# A nanobody against the helical face of a Fido domain

A tyrosine stood out on one helix of the target, a bacterial Fido domain-containing protein, beside a patch of hydrophobic and acidic side chains that faced the nanobody's three binding loops (CDR1 to CDR3). Every structure and outcome here was computed, and although plausible, none has been checked by experiment.

Target: MSPKFLSLDDILFIHGEEIITAGGEPNIRDMEGIKACIESPKTTFDGVYLLDLYGMAAAYVSCFVFRHPFIDGNKRTALASCLTFLYLNGFEVNEEHEEELADLVVDLVTKKIDTDFLSDFLRTRSSPIS

Starting nanobody: QVQLVETGGGLVQAGGSLRLSCAASGRTFSTLIIAWFRQAPGTEREFVALILTSSLTDYADSVKGRFVISRDNDKNMAYLQMNSLKSEDTAIYYCGAIPSARYLARFYRGNADYWGQGTQVTVSS

Structure prediction before any mutation:
Amino acid sequence: MSPKFLSLDDILFIHGEEIITAGGEPNIRDMEGIKACIESPKTTFDGVYLLDLYGMAAAYVSCFVFRHPFIDGNKRTALASCLTFLYLNGFEVNEEHEEELADLVVDLVTKKIDTDFLSDFLRTRSSPIS
Amino acid sequence: QVQLVETGGGLVQAGGSLRLSCAASGRTFSTLIIAWFRQAPGTEREFVALILTSSLTDYADSVKGRFVISRDNDKNMAYLQMNSLKSEDTAIYYCGAIPSARYLARFYRGNADYWGQGTQVTVSS
């Protein structure tokens, strides 16, 4: 079954939620950057996706935190987009690991970890939605 | 503060159609995630459908292909179009909402942060 990906409208919706909930400037700094992030998980070679589901989830995070296409809420949008993508595809990060996942997003920004580390964390800490 | 009010329930013959509406007030509707649930007597409330955007919806297996969820942010409304109704669809239908996509798992477990009062749908065979 092909992965269900987040659209531009989905990302803008999620960002808007995070700004309303936790504050910050709602303005978009780089719309083309957002569009690039939407495409980053879909990278293929010979018509086959290069990333597995968890690599795709991590690619959303890496793109939003490094391209920084929003004025505010890039980390929050990265986290929520990652979780939403997994939910759409039938998986959730176990509840006891959500705070650790938020810390890893910060660690990715400060380059204490890389995208592959984040992908492996998601792979080992996610479960099918029951 | 979010207030949800369902309308559109009623009696309908099997094979028929019905459209439920969920009116929201209070908080900015356009940032709420909306879901429909149902509960038949003696059962637990179950997830029916959810919507973030027109391109991001999901359905319980029992209703896929028959029900369509939609929203109109200008009117602060969400809708559930129910087609090809069966007697098994008889239940009280509830509109529910959460304020963030990070809580989506709550919907699949039959839960939400904000609830309407419910509207009865009865399908006669």
């Amino acid at each position: 079954m092909s992965p269900k990906f987040l659209s531009l409208d989905d990302i803008l919706f999620i960002h808007g939620e995070e700004i309303i909930t936790a504050g910050g400037e709602p303005n978009i700094r780089d719309m083309e950057g957002i569009k690039a992030c939407i495409e980053s998980p879909k990278t293929t070679f010979d018509g086959v996706y290069l990333l597995d589901l968890y690599g795709m989830a991590a690619a959303y995070v890496s793109c939003f935190v490094f391209r920084h296409p929003f004025i505010d809420g890039n980390k929050r949008t990265a986290l929520a987009s990652c979780l939403t993508f997994l939910y759409l595809n039938g998986f959730e990060v176990n509840e006891e690991h959500e705070e650790e996942l938020a810390d890893l997003v910060v660690d990715l920004v400060t380059k204490k970890i890389d995208t592959d580390f984040l992908s492996d964390f998601l792979r080992t800490r996610s479960s099918p939605i029951s | 503060q979010v207030q949800l009010v369902e309308t559109g329930g009623g009696l309908v013959q099997a094979g028929g159609s019905l459209r439920l509406s969920c009116a929201a007030s209070g908080r900015t509707f356009s940032t709420l995630i909306i879901a429909w649930f149902r509960q038949a007597p003696g059962t637990e409330r179950e997830f029916v459908a959810l919507i973030l955007t027109s391109s991001l919806t999901d359905y319980a297996d029992s209703v896929k292909g028959r029900f369509v969820i939609s929203r109109d942010n200008d009117k602060n409304m969400a809708y559930l179009q129910m087609n090809s109704l069966k007697s098994e669809d008889t239940a009280i239908y509830y509109c529910g909402a959460i304020p963030s996509a990070r809580y989506l798992a709550r919907f699949y477990r039959g839960n939400a942060d904000y609830w309407g009062q419910g509207t009865q749908v009865t399908v006669s065979s």

Residues are numbered sequentially along each chain, without an antibody numbering scheme. Every swap was made in the nanobody, and each variant was compared with the working design, the best one up to that point.

## The surface around the target's Thr84 and Tyr87

With leucine in place of Ala101 in CDR3, the first variant underperformed the starting design by a wide margin in silico. The alanine had rested against the target's Thr84 while its backbone hydrogen-bonded to Glu17; leucine touched the target's Ile14 instead. CDR1 lost its hold on the target's Glu17 and Thr21, despite a new salt bridge elsewhere. The larger side chain probably shifted the nanobody's seating.

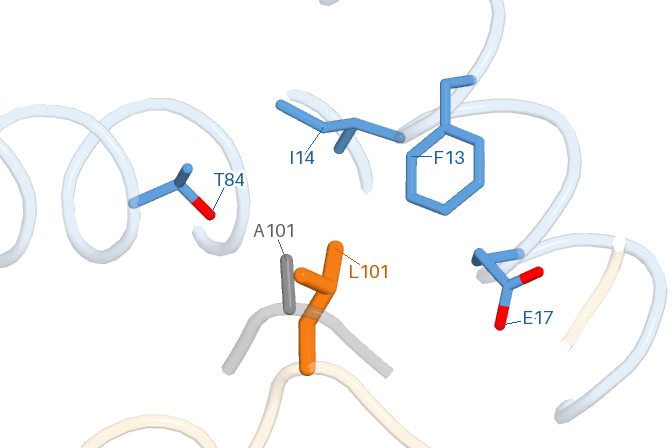
Leucine in place of Ala101 near the target's Phe13, Ile14, Glu17 and Thr84, with the old side chain gray, the new one orange and the target blue. Only one of the repeated predictions is pictured each time, with dashes for its possible hydrogen bonds; the description keeps to bonds found in a majority of the models.

Leucine in place of Tyr108, also in CDR3, made binding more likely, by the model. The tyrosine had leaned on the target's Ile129, whereas leucine met Tyr87, whose ring suits a compact hydrophobic partner. The binder's Asp58 gained a hydrogen bond to that tyrosine as Arg102 lost one, and its Ala105 turned to the target's Glu92. This variant became the working design.

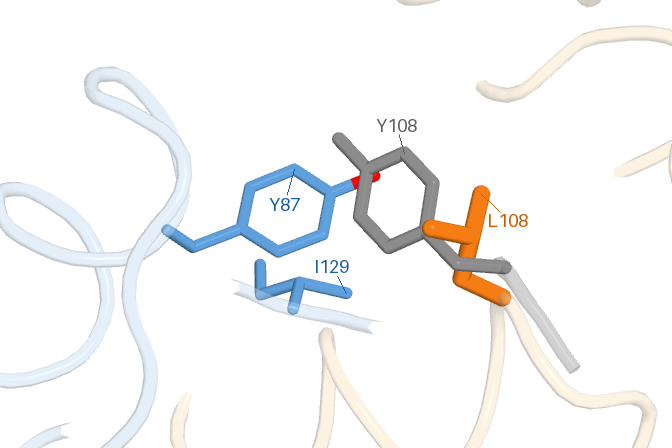
Leucine in place of Tyr108, with the target's Tyr87 and Ile129.

Tyrosine in place of Leu32, phenylalanine in place of Leu56 and glycine in place of Ala101 together underperformed badly in silico. Leu32 had grazed the target's Phe13 and Glu17, Leu56 had contacted Asp10 and Leu88, and Ala101 had met Ile14 and Glu17. The model could not place this variant reliably, and no single swap could be blamed.

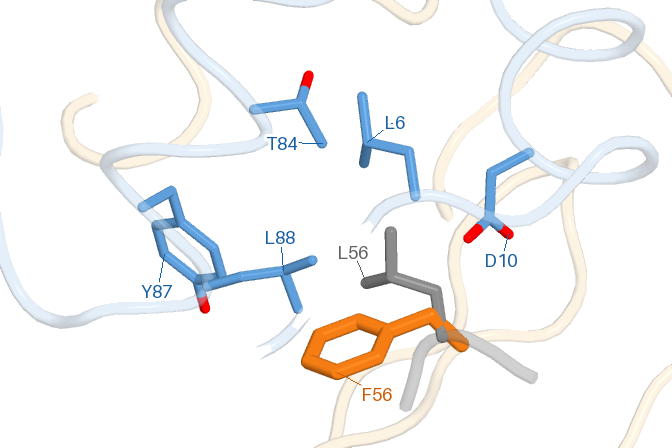
Phenylalanine in place of Leu56, laid onto the earlier design's pose, with the target's Asp10, Thr84, Tyr87 and Leu88.

## The target's Glu92 edge and first helix

Isoleucine in place of Ala105 in CDR3 left the nanobody far less likely to bind, by the model. The alanine had sat against the target's Glu92, and no dependable complex emerged with isoleucine. A branched side chain may have been too bulky there.

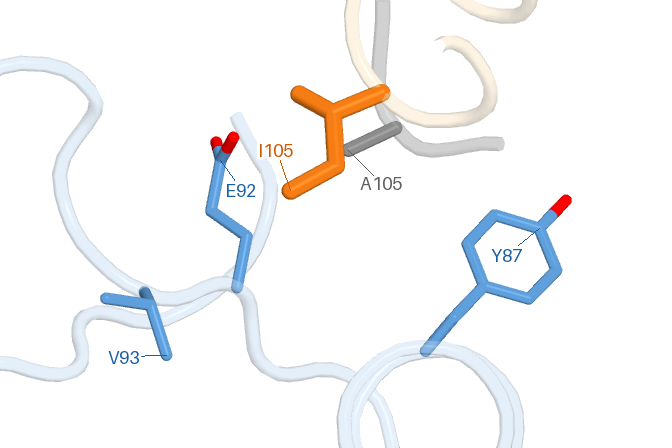
Isoleucine in place of Ala105, laid onto the earlier design's pose, near the target's Tyr87, Glu92 and Val93.

Valine in place of Ala105 also underperformed heavily in silico, again with an uncertain placement. Valine and isoleucine both branch next to the backbone, so either could have crowded the target's Glu92 or disturbed the loop's shape.

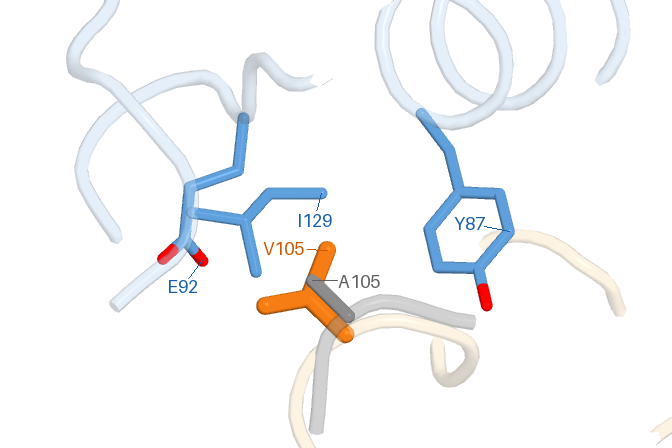
Valine in place of Ala105, laid onto the earlier design's pose, near the target's Tyr87, Glu92 and Ile129.

A variant with glutamine in place of Ser55, leucine in place of Ser100 and leucine in place of Ala101 was much less likely to bind, by the model. Ser55 in CDR2 had hydrogen-bonded to the target's Ser7 and Asp10, and Ser100 in CDR3 to Glu18, a bond that leucine's side chain cannot make. No trustworthy arrangement resulted. Leucine at 101 had been costly alone, so the serines' share remained unknown.

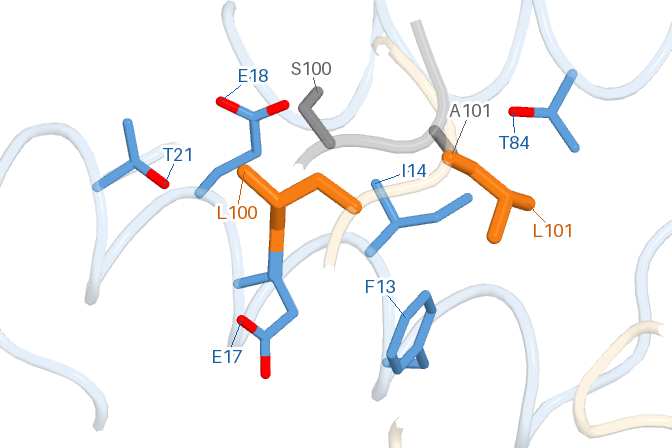
Leucines in place of Ser100 and Ala101, near the target's Ile14, Glu17, Glu18 and Thr84.

Arginine in place of Leu50, aspartate in place of Ser100 and isoleucine in place of Leu104 produced severe underperformance in silico. Leu50 in CDR2 had only brushed the target's Tyr87, while Leu104 in CDR3 had lain against Thr84 and Tyr87. Aspartate might have repelled the target's Glu18, the serine's former partner, but three swaps and an unresolved complex left the cause open.

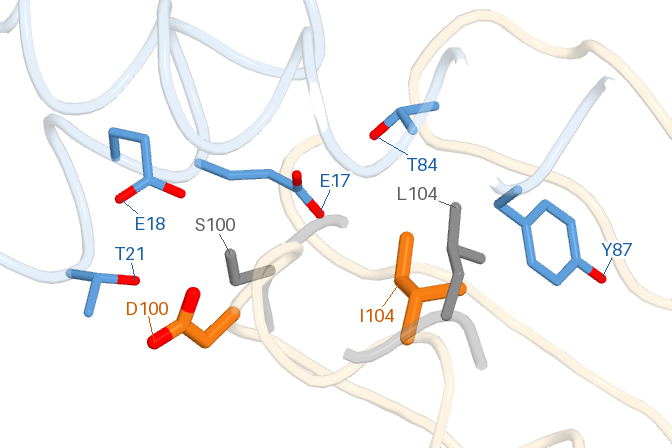
Isoleucine in place of Leu104 and aspartate in place of Ser100, laid onto the earlier design's pose, near the target's Glu18, Thr84 and Tyr87.

With arginine in place of Ile33 in CDR1, the modelled likelihood of binding fell sharply. Isoleucine had covered the target's Phe13 and Glu17. Arginine could in principle pair with that glutamate, yet no reliable complex formed, suggesting that a compact hydrophobic fit mattered more.

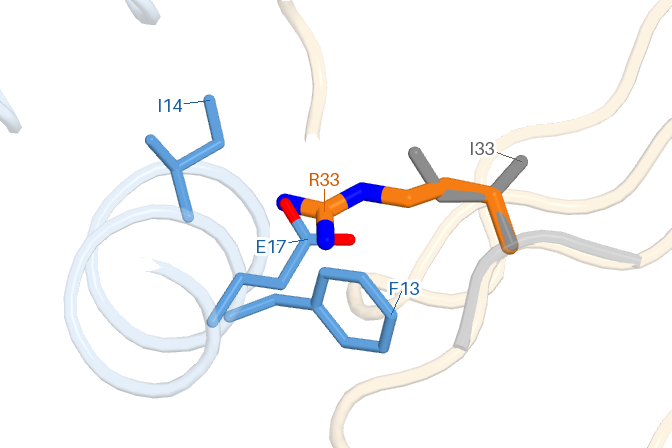
Arginine in place of Ile33, laid onto the earlier design's pose, with the target's Phe13, Ile14 and Glu17.

## CDR2 and CDR3 beside the target's Tyr87 and Leu88

Lysine in place of Leu104 greatly underperformed the working design in silico. Leucine had offered a nonpolar surface to the target's Thr84 and Tyr87, where burying a charge would probably be costly. The variant's position on the target was left in doubt.

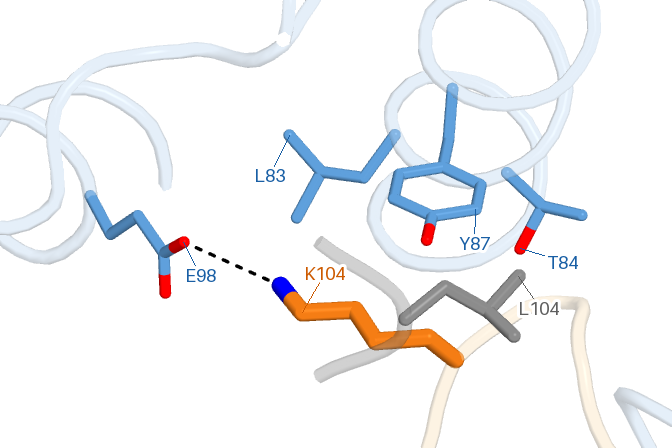
Lysine in place of Leu104, near the target's Leu83, Thr84, Tyr87 and Glu98.

Tryptophan in place of Leu50, asparagine in place of Leu56 and valine in place of Arg102 made binding far less likely, by the model. On the target, tryptophan reached Leu88, asparagine added a hydrogen bond to Asp10, and valine extended the arginine's Ala80 contact to Leu83. However, the binder's Ser55 and Asp58 lost their bonds to the target's Asp10 and Tyr87, and its Ala101 left Ile14. These mixed changes did not clearly explain so large a drop.

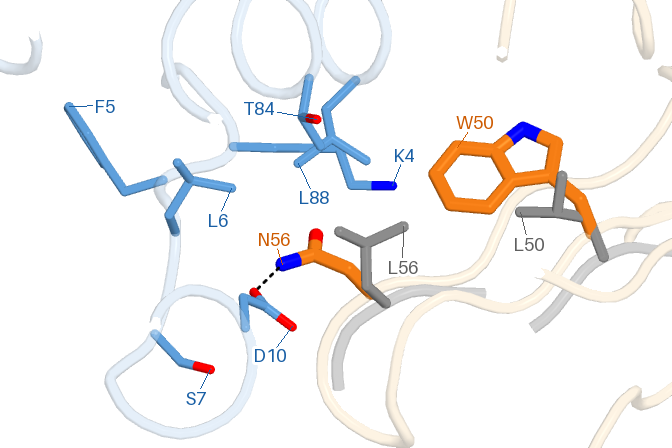
Asparagine in place of Leu56 and tryptophan in place of Leu50, near the target's Leu6, Asp10, Thr84 and Leu88.

On its own, phenylalanine in place of Leu56 outperformed the working design in silico. The ring kept leucine's contacts with the target's Asp10 and Leu88 and also reached Thr84 and Tyr87, apparently filling the space between two helices more fully. The binder's Ala101 returned to Thr84, while its Ser55 lost its hydrogen bonds. The swap was kept. Its earlier poor showing presumably came from the accompanying swaps or their combination.

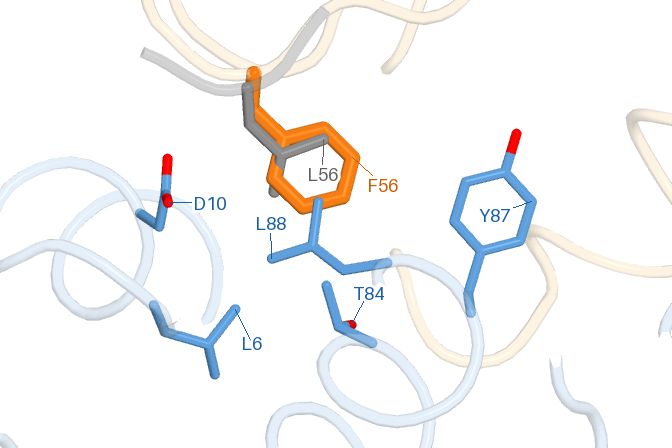
Phenylalanine in place of Leu56, with the target's Leu6, Asp10, Thr84, Tyr87 and Leu88.

The variant carrying proline in place of Ser54, tyrosine in place of Leu108 and glutamate in place of Asn111 was less likely to bind, by the model. Positions 54 and 111 had no lasting target contact before or after. Leucine had by now only skimmed the target's Tyr87 and Ile129; tyrosine settled on Ile129, and the binder's Phe56 and Asp58 both lost Tyr87. This fitted the earlier preference at 108 without isolating it.

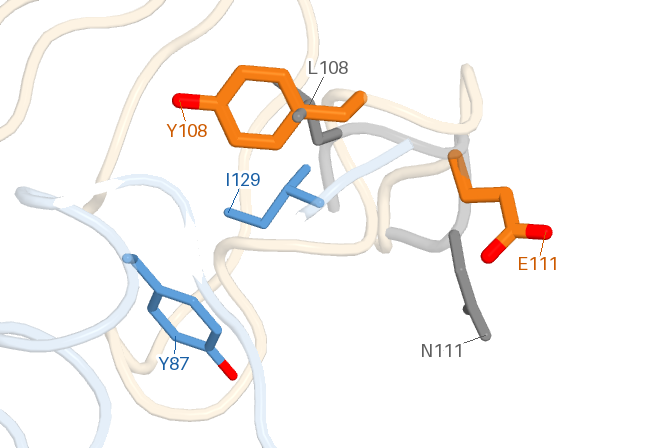
Tyrosine in place of Leu108 and glutamate in place of Asn111, with the target's Tyr87 and Ile129.

Tyrosine in place of Leu104 underperformed by a long way in silico, with no convincing placement. Since an aromatic ring fared as poorly as lysine, the spot beside the target's Thr84 and Tyr87 seemed to select for leucine's size and shape as well as its nonpolar character.

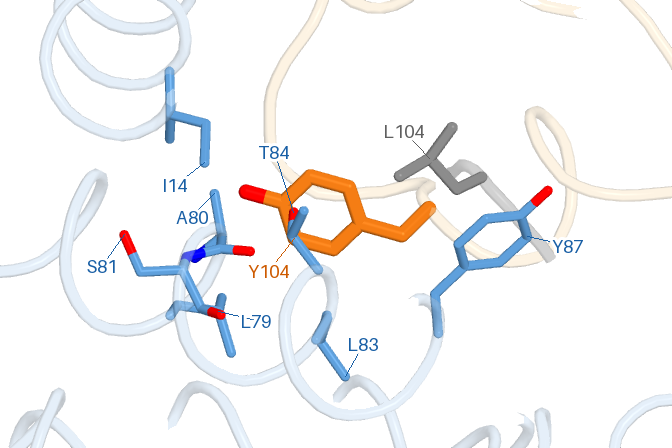
Tyrosine in place of Leu104, laid onto the earlier design's pose, near the target's Ala80, Leu83, Thr84 and Tyr87.

## The target's Ala80 and the surrounding rim

Alanine in place of Arg102 in CDR3 left the modelled likelihood of binding about the same. Both residues touched the target's Ala80, so the arginine's long, charged side chain apparently added little. The working design retained arginine.

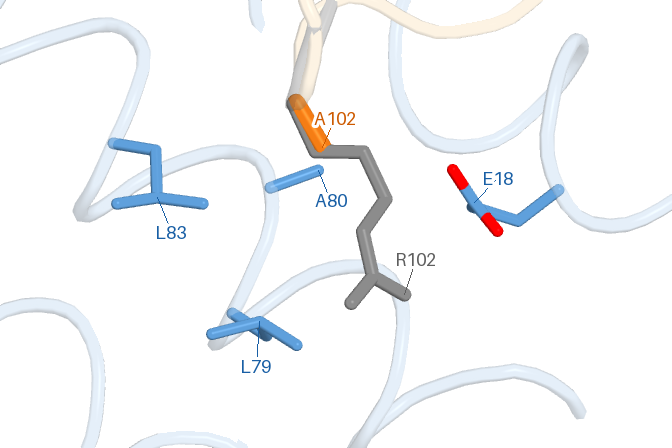
Alanine in place of Arg102, with the target's Glu18, Leu79, Ala80 and Leu83.

Lysine in place of Leu104, now alongside Phe56, again underperformed drastically in silico. The complex was once more ill-defined, consistent with a need for leucine against the target's Thr84 and Tyr87.

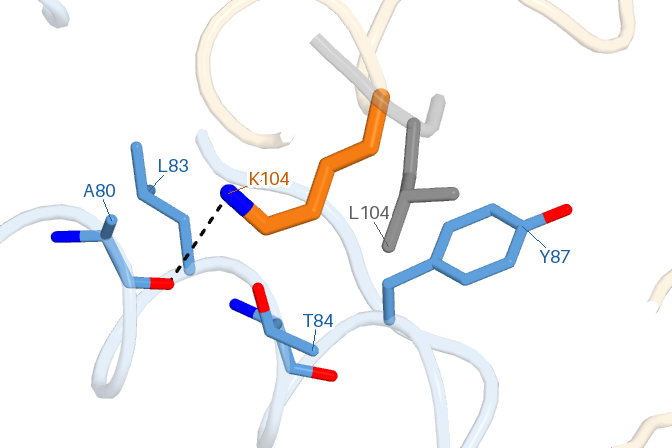
Lysine in place of Leu104, near the target's Ala80, Leu83, Thr84 and Tyr87.

Lysine in place of Pro99, alanine in place of Arg102 and isoleucine in place of Leu108, all in CDR3, together outperformed the working design in silico. Position 99 still only grazed the target's Glu17 and Thr21, and 102 stayed on Ala80, but isoleucine met Tyr87 more firmly. The binder's Ala101 gained a backbone hydrogen bond to the target's Thr84 as Leu104 lost that contact, and its Ala105 and Arg106 reached the target's Ile129 and Glu95, respectively. The loop may have settled more favorably, though no one swap could be credited. All three were carried forward.

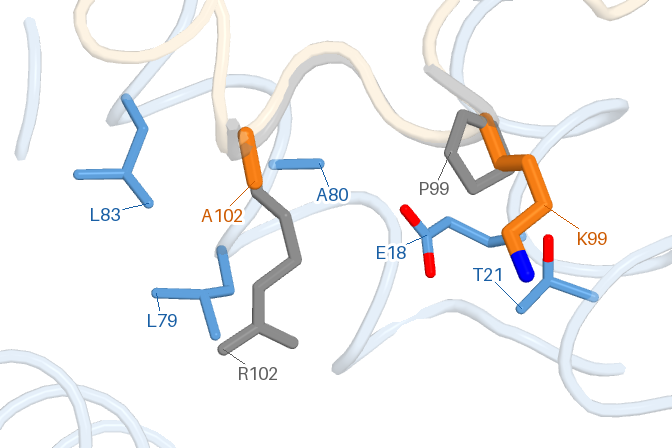
Alanine in place of Arg102 and lysine in place of Pro99, near the target's Glu18, Thr21, Ala80 and Leu83.

Tyrosine in place of Ser30 in CDR1 performed about as well as the working design in silico. Serine had brushed the target's Phe13; tyrosine brushed Ile20 too, while the binder's Arg27 lost its hydrogen bond to the target's Thr21. The ring apparently found little to hold, and serine stayed.

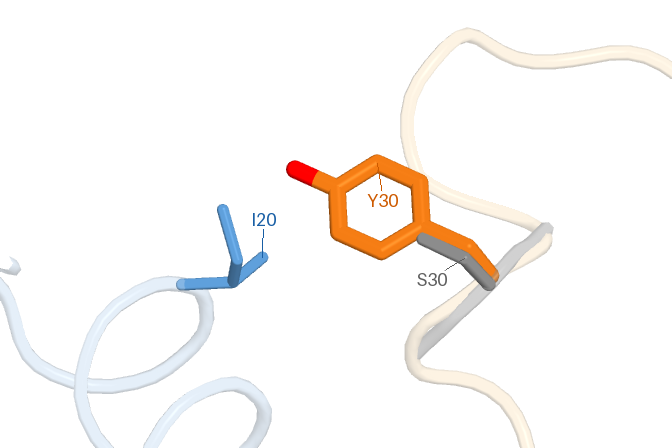
Tyrosine in place of Ser30, beside the target's Ile20.

## The interface as a whole

The best design differed from the start by Phe56, Lys99, Ala102 and Ile108. It far outperformed the starting nanobody in silico, and its interface was predicted with confidence.

Final nanobody: QVQLVETGGGLVQAGGSLRLSCAASGRTFSTLIIAWFRQAPGTEREFVALILTSSFTDYADSVKGRFVISRDNDKNMAYLQMNSLKSEDTAIYYCGAIKSAAYLARFIRGNADYWGQGTQVTVSS

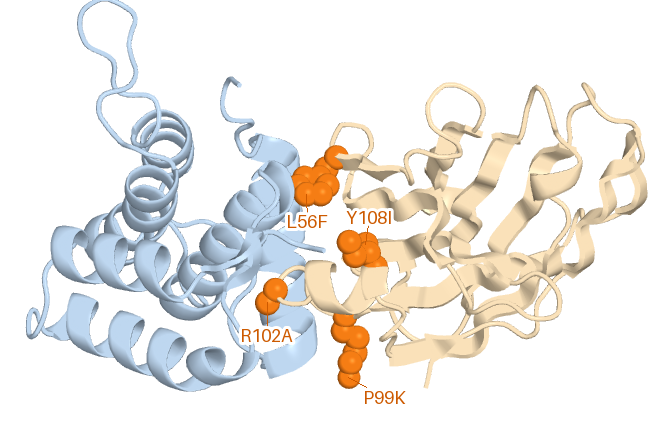
The final complex, with the target pale blue, the nanobody pale orange and the side chains that differ from the start as orange spheres.

The predictions favored surrounding the target's Tyr87 with an aromatic ring at binder position 56, leucine at 104, a branched aliphatic residue at 108 and a hydrogen bond from Asp58. The target's Phe13 lay against the binder's Ile33, Leu52 and Thr53. Its acidic residues found polar partners, though their separate contributions were untested: Asp10 with the binder's Thr53, Glu18 with Ser100, Glu92 with Arg109, and Glu95 and Glu98 with Arg106.

The predictions also favored alanine at binder positions 101 and 105, while 30 and 102 tolerated the single swaps tried. They argued against leucine at 101, branching at 105, arginine at 33, lysine or tyrosine at 104, and tyrosine at 108.